# Reshaping a nanobody interface on a YCII-related protein from Acinetobacter

The target is a YCII-related domain-containing protein from Acinetobacter.

Target sequence: MYIIQLQYQKPLEEVDVYLRDHVKWLKQQFECGHFIAAGRKDPVTGGVLFAKNMPLAELEEILKLDPFQAVAQYDITKLDVGLTHADFENLKGI

Starting nanobody, the first reference: EVQLVESGGGLVQAGGSLGLSCSASGLTALLFSMGWYRQAPGKQREFVARIKWTGSTKYADTVKGRFTISRDNAKNTVYLQMNSLKPEDTAVYYCSSALSEDDEYWGQGTLVTVSS

The two are predicted to dock like this:
């Protein structure tokens, strides 16, 4: 899976301008099965996206469509889940 | 879809305090503006307070200085602390969540009764 960290580069009120379109894009990615989870950082300095395994170039094209490109920087980490709690075995191989 | 669940309503004496909570779930609830409306018997629903994910707040003039809205980002829960309650505050209190006018969600409401 991929972990995508968003770091806001603008004040929250400027990020808020893009929020509606960002949420619309995010819903589309969940509906088509590209994303596993999404969350807001605490403190609110950005967000984190969890994407299923795919070619990196495909993920990069998906992220280019995110309206938050105007207000955030993206850090992509490839995670191979090798060890889980028994209740979370479904995280392996995705 | 967003689901909203209110709790904390009840009977309280005038001058007393009461805390309401609203838990939100669903894909986009984290990013929405959340707030409270109220409806007294025979009256139209009126705005009480809202908080944006940015931390920005707004209050109706009738509750300023007495009510405080807050948000727990980790729990995606919004709180309404109601102090110095008056009989006029008696209403069903509804939690709301909105991204836009077209994306409004409502809880089922919790009754607050303020006795004189």

Structures here are modelled, and each reported effect on binding rests on a computed interface score, not on an experiment.

## CDR1 and CDR2 around Arg40 and Asp16

The first variant combined Leu30→Asn + Lys52→Leu. In the starting binder, Leu30 in CDR1 made a backbone hydrogen bond to target Arg40, and Lys52 in CDR2 formed a salt bridge with target Asp16. The pair was strongly disfavored by the calculation, and the reference stayed unchanged. The model gave no placement reliable enough to read new contacts from. One likely reason is that Leu52, being uncharged, cannot pair with Asp16.

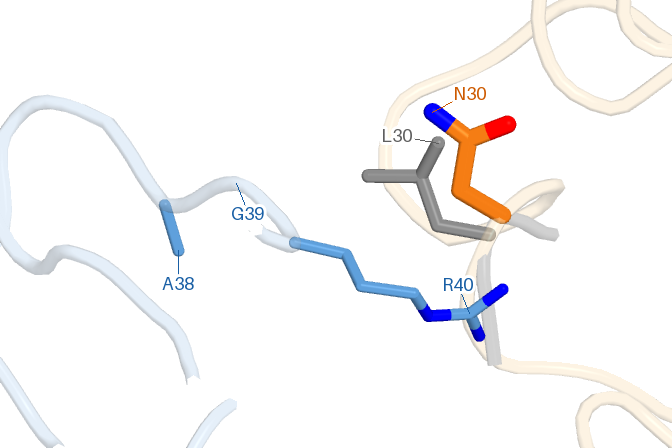
Leu30→Asn in CDR1 near target Ala38, Gly39 and Arg40, with the old side chain in gray, the new one in orange and the target's residues in blue. Throughout, dashed lines are the polar contacts of just the one model drawn; the description keeps to bonds found in a majority of the models.

The second variant carried Thr28→Leu + Thr54→Val + Leu99→Gly. Thr28 in CDR1 rested against target Val23 and Lys27. Thr54 in CDR2 sat against Leu12, Glu13 and Asp16 and hydrogen-bonded to Glu13, while Leu99 in CDR3 covered Arg20 and gave it a backbone hydrogen bond. The modelled interface deteriorated, and none of the three edits was kept. Without a trustworthy pose the cause stays open, though Gly99 has no side chain with which to cover Arg20.

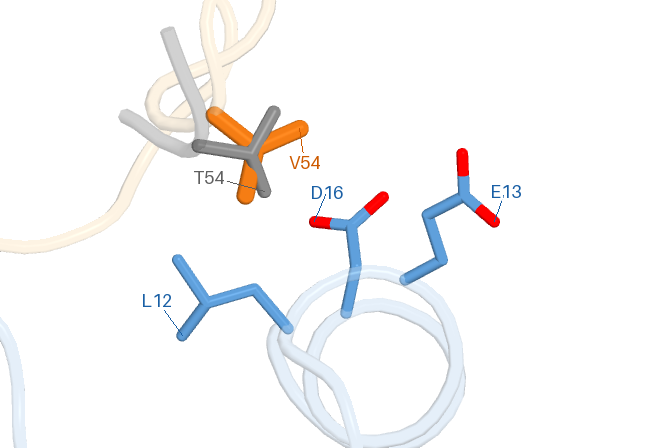
Thr54→Val in CDR2 beside target Leu12, Glu13 and Asp16.

Next came Thr28→Val + Ser100→Tyr, pairing the CDR1 position facing Val23 and Lys27 with a CDR3 serine that lay against target Arg20. This variant was level with the reference by the score, so the reference stood. Val28 lost steady contact with the target, whereas Tyr100 still lay against Arg20. The larger side chain at 100 may have offset the loss at 28, but the two effects cannot be separated.

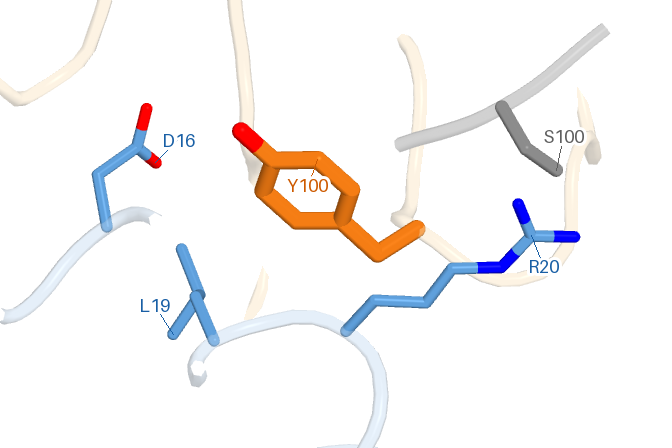
Ser100→Tyr in CDR3 near target Asp16, Leu19 and Arg20, with the old binder laid onto the new pose.

## CDR1 and CDR3 across the helix, from Arg20 to Lys27

Leu31→Lys + Leu99→Tyr altered two leucines at once. Leu31 in CDR1 nestled against target Leu19 and Val23, and Leu99 contacted Arg20 through both its side chain and its backbone. The variant was inferior by the score, and both leucines were retained. No dependable pose emerged. A charged lysine probably suits the greasy surface of Leu19 and Val23 poorly, although Tyr99 may share the blame.

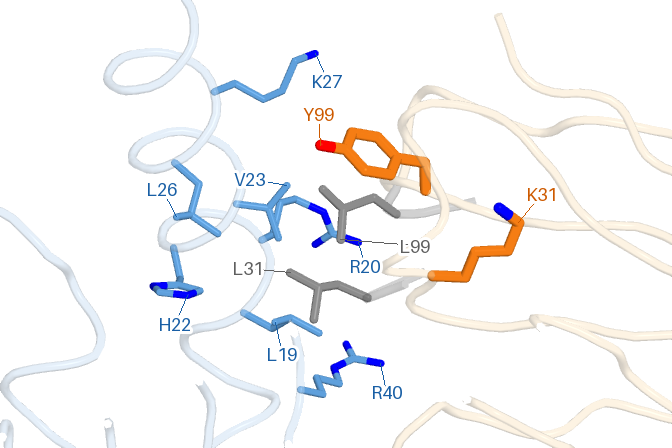
Leu31→Lys and Leu99→Tyr near target Leu19, Arg20, His22, Val23, Leu26, Lys27 and Arg40.

Thr28→Ile + Ser100→Met returned to the positions facing Val23 with Lys27, and Arg20. The calculation saw essentially no difference, and the reference was not replaced. Ile28 kept the contacts with Val23 and Lys27, and Met100 kept the one with Arg20. That unchanged set of contacts fits the unchanged result.

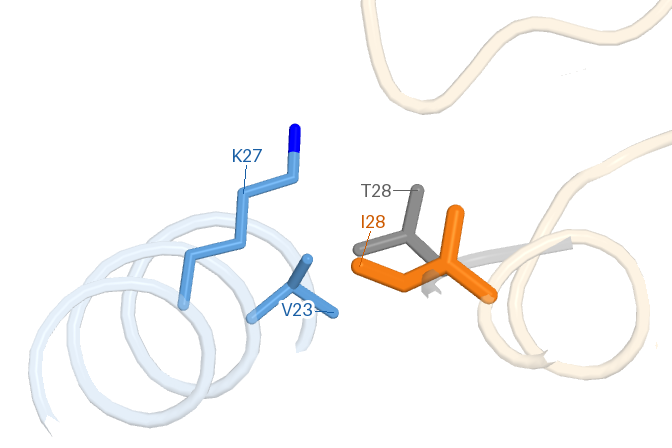
Thr28→Ile in CDR1 beside target Val23 and Lys27.

The variant Leu31→Ile + Thr54→Val touched the CDR1 leucine against Leu19 and Val23, and the CDR2 threonine that hydrogen-bonded to Glu13. It was disfavored by the calculation, leaving the reference in place. No firm contacts could be read. Valine may be the weaker choice because it gives up threonine's polar group without adding size, but Ile31 cannot be excluded as the cause.

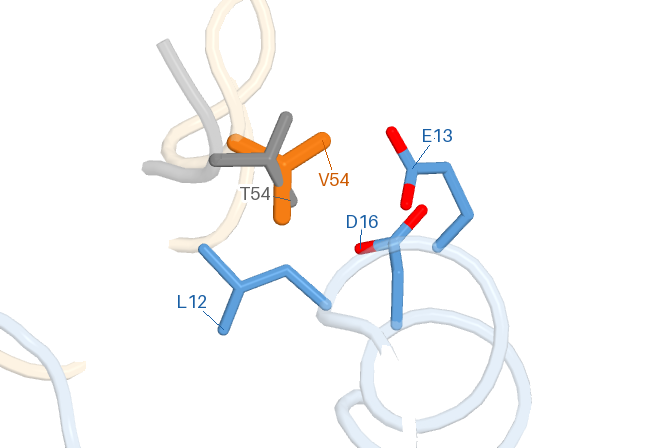
Thr54→Val in CDR2 near target Leu12, Glu13 and Asp16.

A broader variant joined Leu31→Pro + Lys52→Arg + Ser56→Arg + Leu99→Phe. Besides the contacts already described for Leu31, Lys52 and Leu99, it altered Ser56 in CDR2, which only grazed target Glu13. The modelled interface deteriorated sharply, and all four edits were dropped. The pose was too uncertain to interpret. Arg52 keeps the positive charge of lysine, so lost charge at that position does not explain the result.

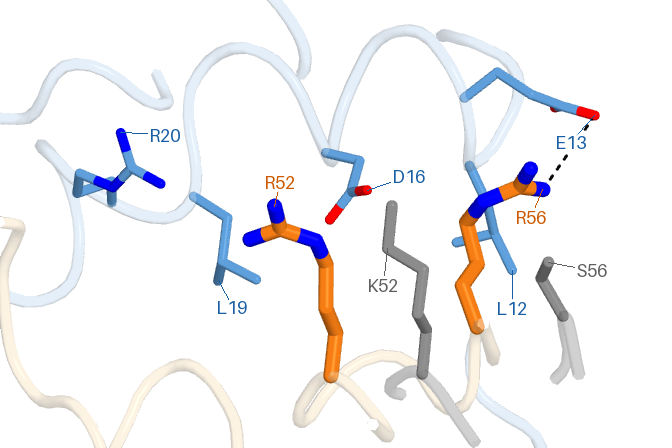
Lys52→Arg and Ser56→Arg in CDR2 near target Leu12, Glu13, Asp16, Leu19 and Arg20.

Leu27→Tyr + Thr28→Ser + Lys52→Val + Leu99→Ile followed. Leu27, in CDR1, lay against target Lys27 and Phe30; the other three residues faced Val23 and Lys27, Asp16, and Arg20 respectively. By the score this variant was far inferior, and the reference was kept. Again no pose could be trusted. The loss of a charged partner for Asp16 is a possible contributor, but four simultaneous edits hide their separate effects.

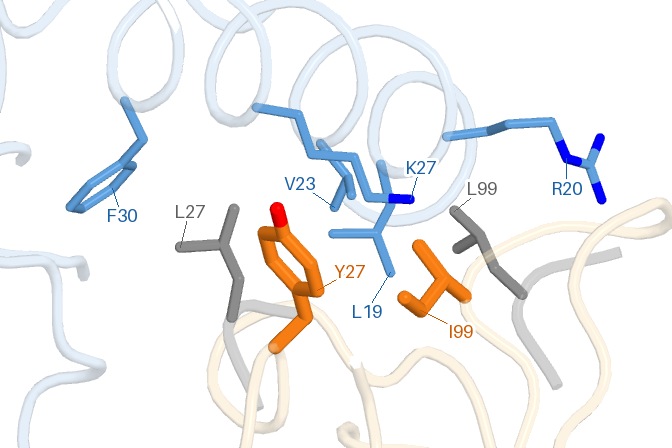
Leu27→Tyr and Leu99→Ile near target Leu19, Arg20, Val23, Lys27 and Phe30, with the variant laid onto the earlier design's pose.

## Trp53 and its neighbors in CDR2

Leu27→Asp + Thr28→Asn + Trp53→Tyr + Leu99→Ala brought in the broadest contact of the starting binder. Trp53 in CDR2 spread over target Tyr8, Leu12, Val15, Asp16, Leu19, Arg40 and Val44, and also hydrogen-bonded to Asp16. The variant was disfavored by the calculation, and Trp53 remained. Although no new contacts could be assigned, tyrosine is a smaller aromatic and would be expected to cover less of this surface.

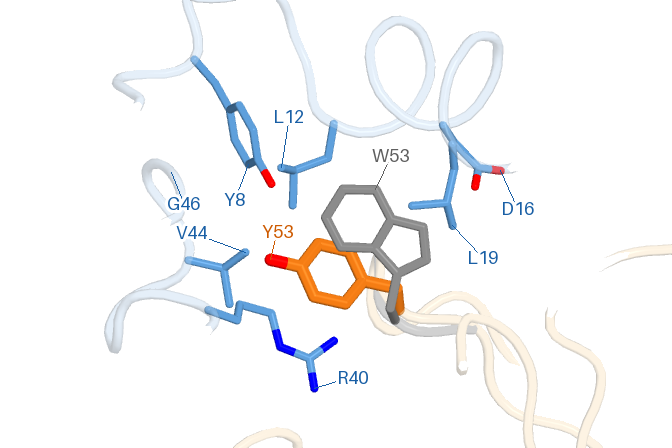
Trp53→Tyr in CDR2 near target Tyr8, Leu12, Asp16, Leu19, Arg40, Val44 and Gly46, with the variant laid onto the earlier design's pose.

Leu31→Ala + Lys52→His + Leu99→Ile + Ser100→Thr changed the residues facing Leu19 and Val23, Asp16, and, for both CDR3 positions, Arg20. The score placed it below the reference, which carried on unaltered. The new contacts could not be settled. Ala31 offers less greasy surface to Leu19 and Val23 than leucine does, which may have contributed.

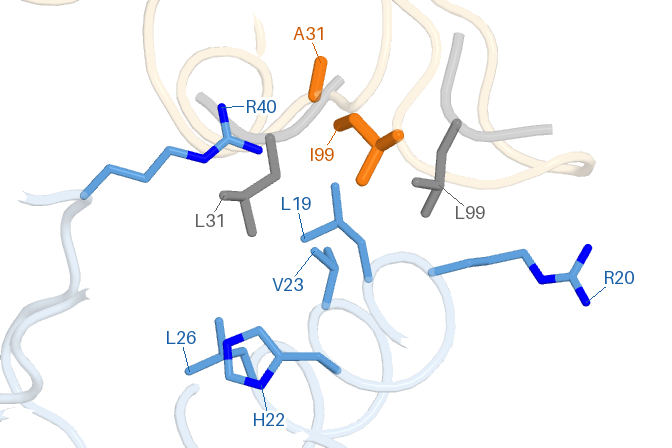
Leu31→Ala and Leu99→Ile near target Leu19, Arg20, His22, Val23, Leu26 and Arg40.

With Leu31→Ile + Trp53→Leu + Leu99→Gln, the wide tryptophan contact was edited again, together with the leucines facing Leu19 with Val23 and Arg20. The modelled interface became much worse, so these edits went no further. No reliable pose was available. Leucine has neither the aromatic surface of tryptophan nor a side-chain group able to hydrogen-bond to Asp16, a plausible part of the loss.

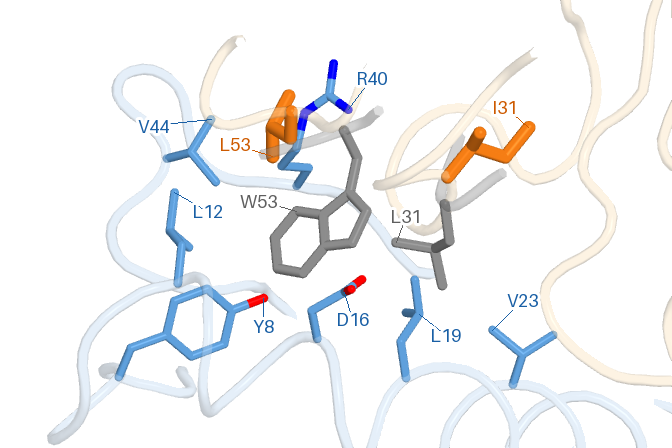
Trp53→Leu and Leu31→Ile near target Tyr8, Leu12, Asp16, Leu19, Val23, Arg40 and Val44.

Thr28→Phe + Thr54→Trp placed an aromatic residue in each of two loops. The old Thr28 faced Val23 and Lys27; the old Thr54 faced Leu12, Glu13 and Asp16, with its hydrogen bond to Glu13. The variant was favored by the calculation, and both edits entered the reference. Phe28 now reached Val23, Leu26, Lys27 and Phe30. Trp54 kept its neighbors and added Val44, while losing the hydrogen bond. Greater aromatic surface probably outweighed that loss.

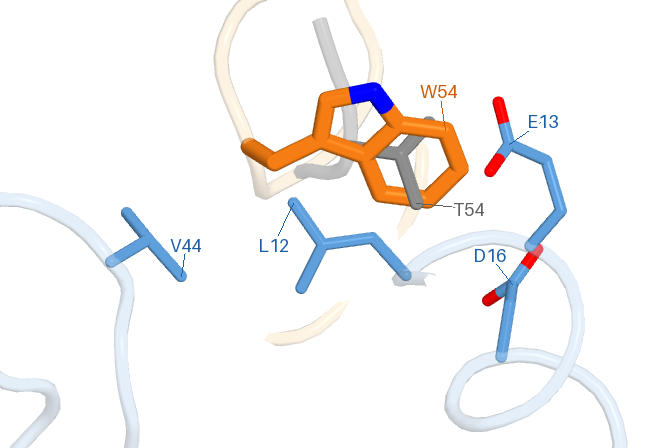
Thr54→Trp in CDR2 near target Leu12, Glu13, Asp16 and Val44.

## The CDR1 tip and the acidic stretch of CDR3

Leu27→Glu + Leu30→Ile + Asp102→Gln was built on that new reference, in which neither Leu27 nor Asp102 in CDR3 held steady contact with the target. Leu30 still made its backbone hydrogen bond to Arg40. The modelled interface improved, and all three edits were carried forward. Yet the new contacts were slight: Glu27 near Lys27, Ile30 near Arg40 and Gln102 near Arg20. Opposite charges at Glu27 and Lys27 may help, but such faint contacts do not fully explain the gain.

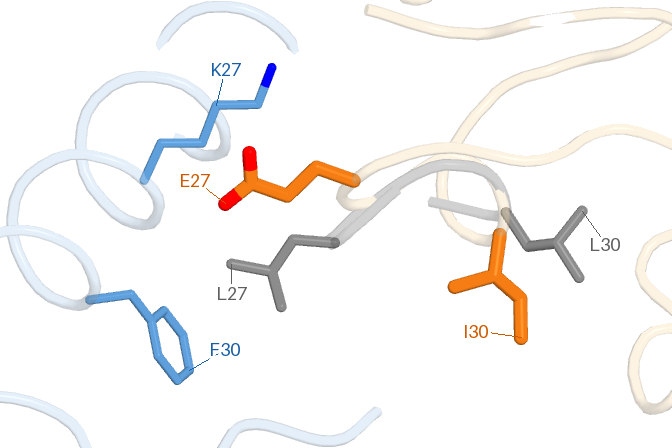
Leu27→Glu and Leu30→Ile in CDR1 near target Lys27 and Phe30.

Thr57→Ile + Ser100→Gly + Glu101→Val + Asp103→Glu centered on CDR3. Ser100 lay against Arg20, and Asp103 contacted the same arginine and formed a salt bridge with it; Glu101 and Thr57, in CDR2, had no steady contact. The variant was superior by the score, and its four edits joined the reference. Val101 settled against Asp16 and Val17, while Gly100 made only light contact with Asp16 and Leu19. Glu103 lost the salt bridge, but the unedited Glu104 formed one with Arg20. Ile30 and Trp53 gained backbone hydrogen bonds to Arg40, and Leu31 lost its contact with Val23. Val101's greasy contact with Val17 is a likely contributor, not an isolated cause.

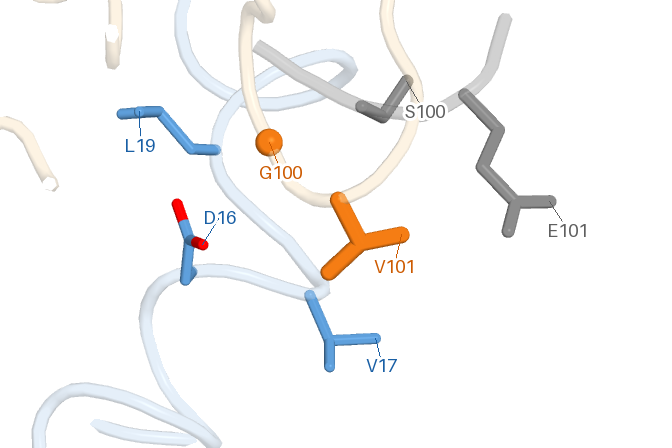
Ser100→Gly and Glu101→Val in CDR3 near target Asp16, Val17 and Leu19, with the old binder laid onto the new pose.

Ile30→Val + Arg50→Glu + Ser56→Arg + Val101→Ser tested both charge and polarity. Ile30 contacted Arg40 through its side chain and backbone, Val101 covered Asp16 and Val17, and Arg50 and Ser56 in CDR2 lacked steady contact. The score barely distinguished this variant from the reference, which was retained. Val30 kept the backbone hydrogen bond, and Arg56 formed a salt bridge with Glu13, but Ser101 lost its target contacts. Glu50 still made none. Among the unedited residues, Leu31 regained Val23 and Trp53 gained contact with Leu12 but lost its backbone bond to Arg40; Trp54 no longer reached Val44. The new charge pairing may have balanced these losses.

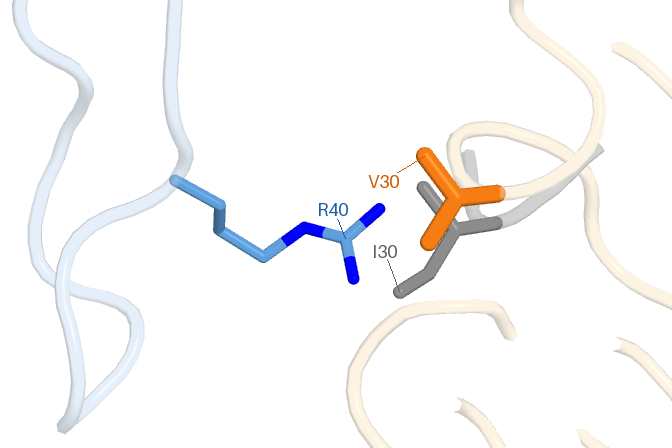
Ile30→Val in CDR1 near target Arg40.

## Loop flanks and the CDR3 contacts

Lys58→Asn + Ala98→Leu changed residues, in CDR2 and CDR3 respectively, that had no steady contact with the target. The variant was favored by the calculation, and both edits were carried forward. Neither new side chain met the target. Elsewhere, Gln102 hydrogen-bonded to the backbone of Val17 and lay against Arg20, and Trp53 gained contact with Asp16, while Glu104 lost its salt bridge with Arg20. Any benefit from the edits is therefore probably indirect, and the contacts do not show which one mattered.

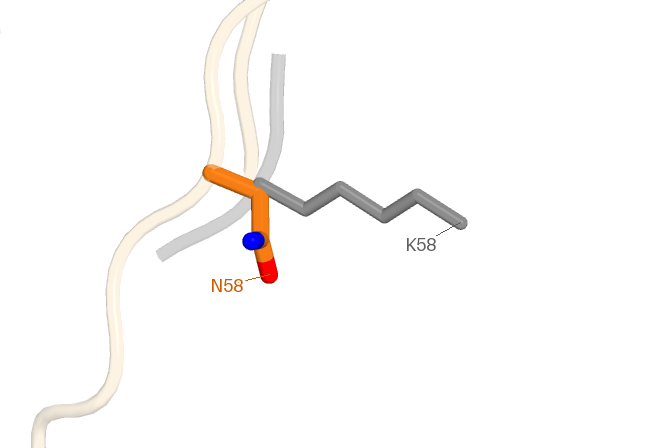
Lys58→Asn in CDR2, with no target residue close enough to be drawn.

Ile30→Ser + Leu31→Ile + Leu99→Ile + Gly100→Arg followed. Ile30 held its backbone hydrogen bond to Arg40, Leu31 lightly met Leu19, Val23 and Arg40, Leu99 covered Leu19, Arg20 and Val23, and Gly100 lightly met Asp16, Leu19 and Arg20. The variant was strongly disfavored, so the reference kept its own residues. Ser30 preserved the backbone bond and Ile31 sat against Val23, but Ile99 retained only Arg20 and Arg100 merely brushed Val17. Val101 lost Asp16 and Val17, and Gln102 lost its bond to Val17's backbone. A new salt bridge from Glu103 to Arg20 evidently did not compensate in the model. Bulky, charged Arg100 may have disturbed CDR3, though the other edits could also have done so.

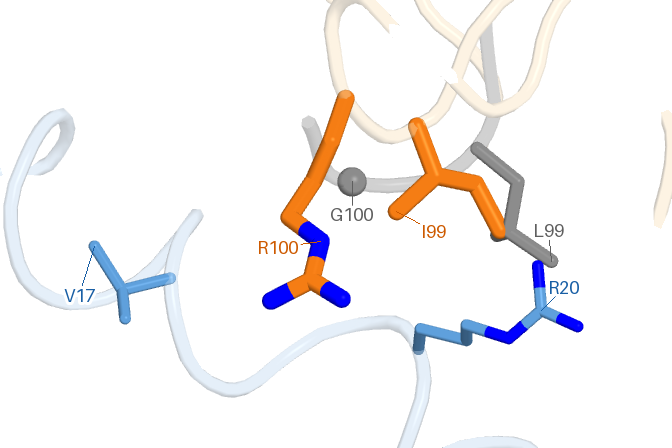
Gly100→Arg and Leu99→Ile in CDR3 near target Val17 and Arg20, with the old binder laid onto the new pose.

Phe32→Asn + Ser56→Glu + Glu104→Arg edited CDR1, CDR2 and CDR3 at residues without steady target contact. The modelled interface improved, and all three edits were adopted. Asn32 and Arg104 still made no steady contact, and Glu56 came near Glu13, a like charge that would not be expected to help. Leu31 gained contacts with Val23 and Arg40 and a backbone hydrogen bond to Arg40, while Ile30 and Trp53 lost theirs. Leu31's firmer contact may contribute, but how the edits produced it is unclear.

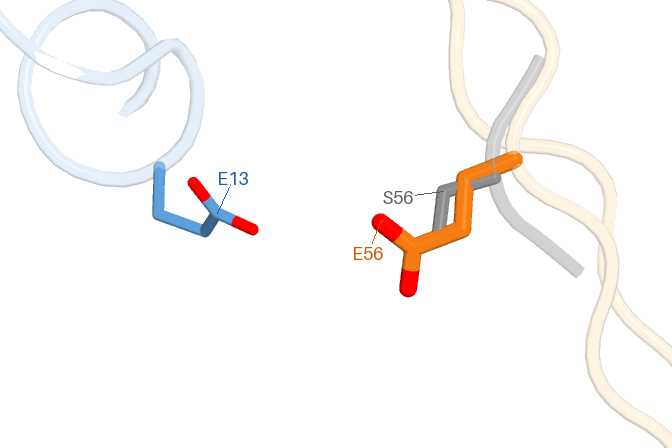
Ser56→Glu in CDR2 near target Glu13.

This variant was the overall best, with a large predicted improvement over the starting binder and a confidently modelled interface.

Final design: EVQLVESGGGLVQAGGSLGLSCSASGEFAILNSMGWYRQAPGKQREFVARIKWWGEINYADTVKGRFTISRDNAKNTVYLQMNSLKPEDTAVYYCSSLLGVQERYWGQGTLVTVSS

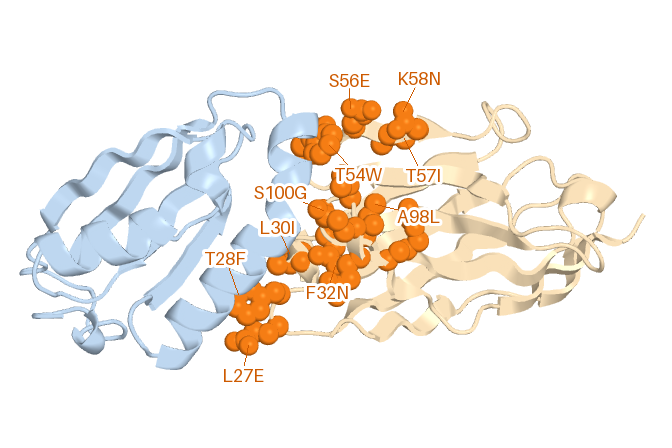
The whole final complex, with the target in pale blue, the binder in pale orange and the side chains that differ from the start shown as orange spheres.

## What this target wants from a binder

The predictions favor a broad aromatic surface from CDR2. Trp53 spans the target from Tyr8 to Val44 and hydrogen-bonds to Asp16; variants with Tyr or Leu there fared worse, though always alongside other edits. Beside it, Trp54 covers Leu12, Glu13, Asp16 and Val44. Valine at 54 appeared only in disfavored variants.

In CDR1, a large greasy residue at 28 suits Val23, Leu26, Lys27 and Phe30. Phe28 arrived with Trp54, so their shares of the gain are unknown, while Val and Ile gave no clear change in their pairings. Leucine is the safest choice at 31 and 99: every variant replacing either was disfavored, although none isolated the position. Position 30 can serve Arg40 through its backbone, so its side chain matters less clearly.

In CDR3, the predictions favor a greasy Val101 against Asp16 and Val17, and a polar Gln102 that can reach Val17's backbone and Arg20. Small Gly100 belongs to the best design, and the variant with Arg100 was strongly disfavored.

Charge calls for caution. Replacements of Lys52 occurred only in disfavored combinations, yet its salt bridge with Asp16 is not among the final design's main contacts. At 56, Arg paired with Glu13 without a net gain, whereas Glu sat in a favored variant despite the like charge. The predictions therefore favor securing the aromatic and greasy contacts first, avoiding lysine at 31 and a shrunken side chain at 53, and testing edits away from the interface singly, since their effects here remain unexplained.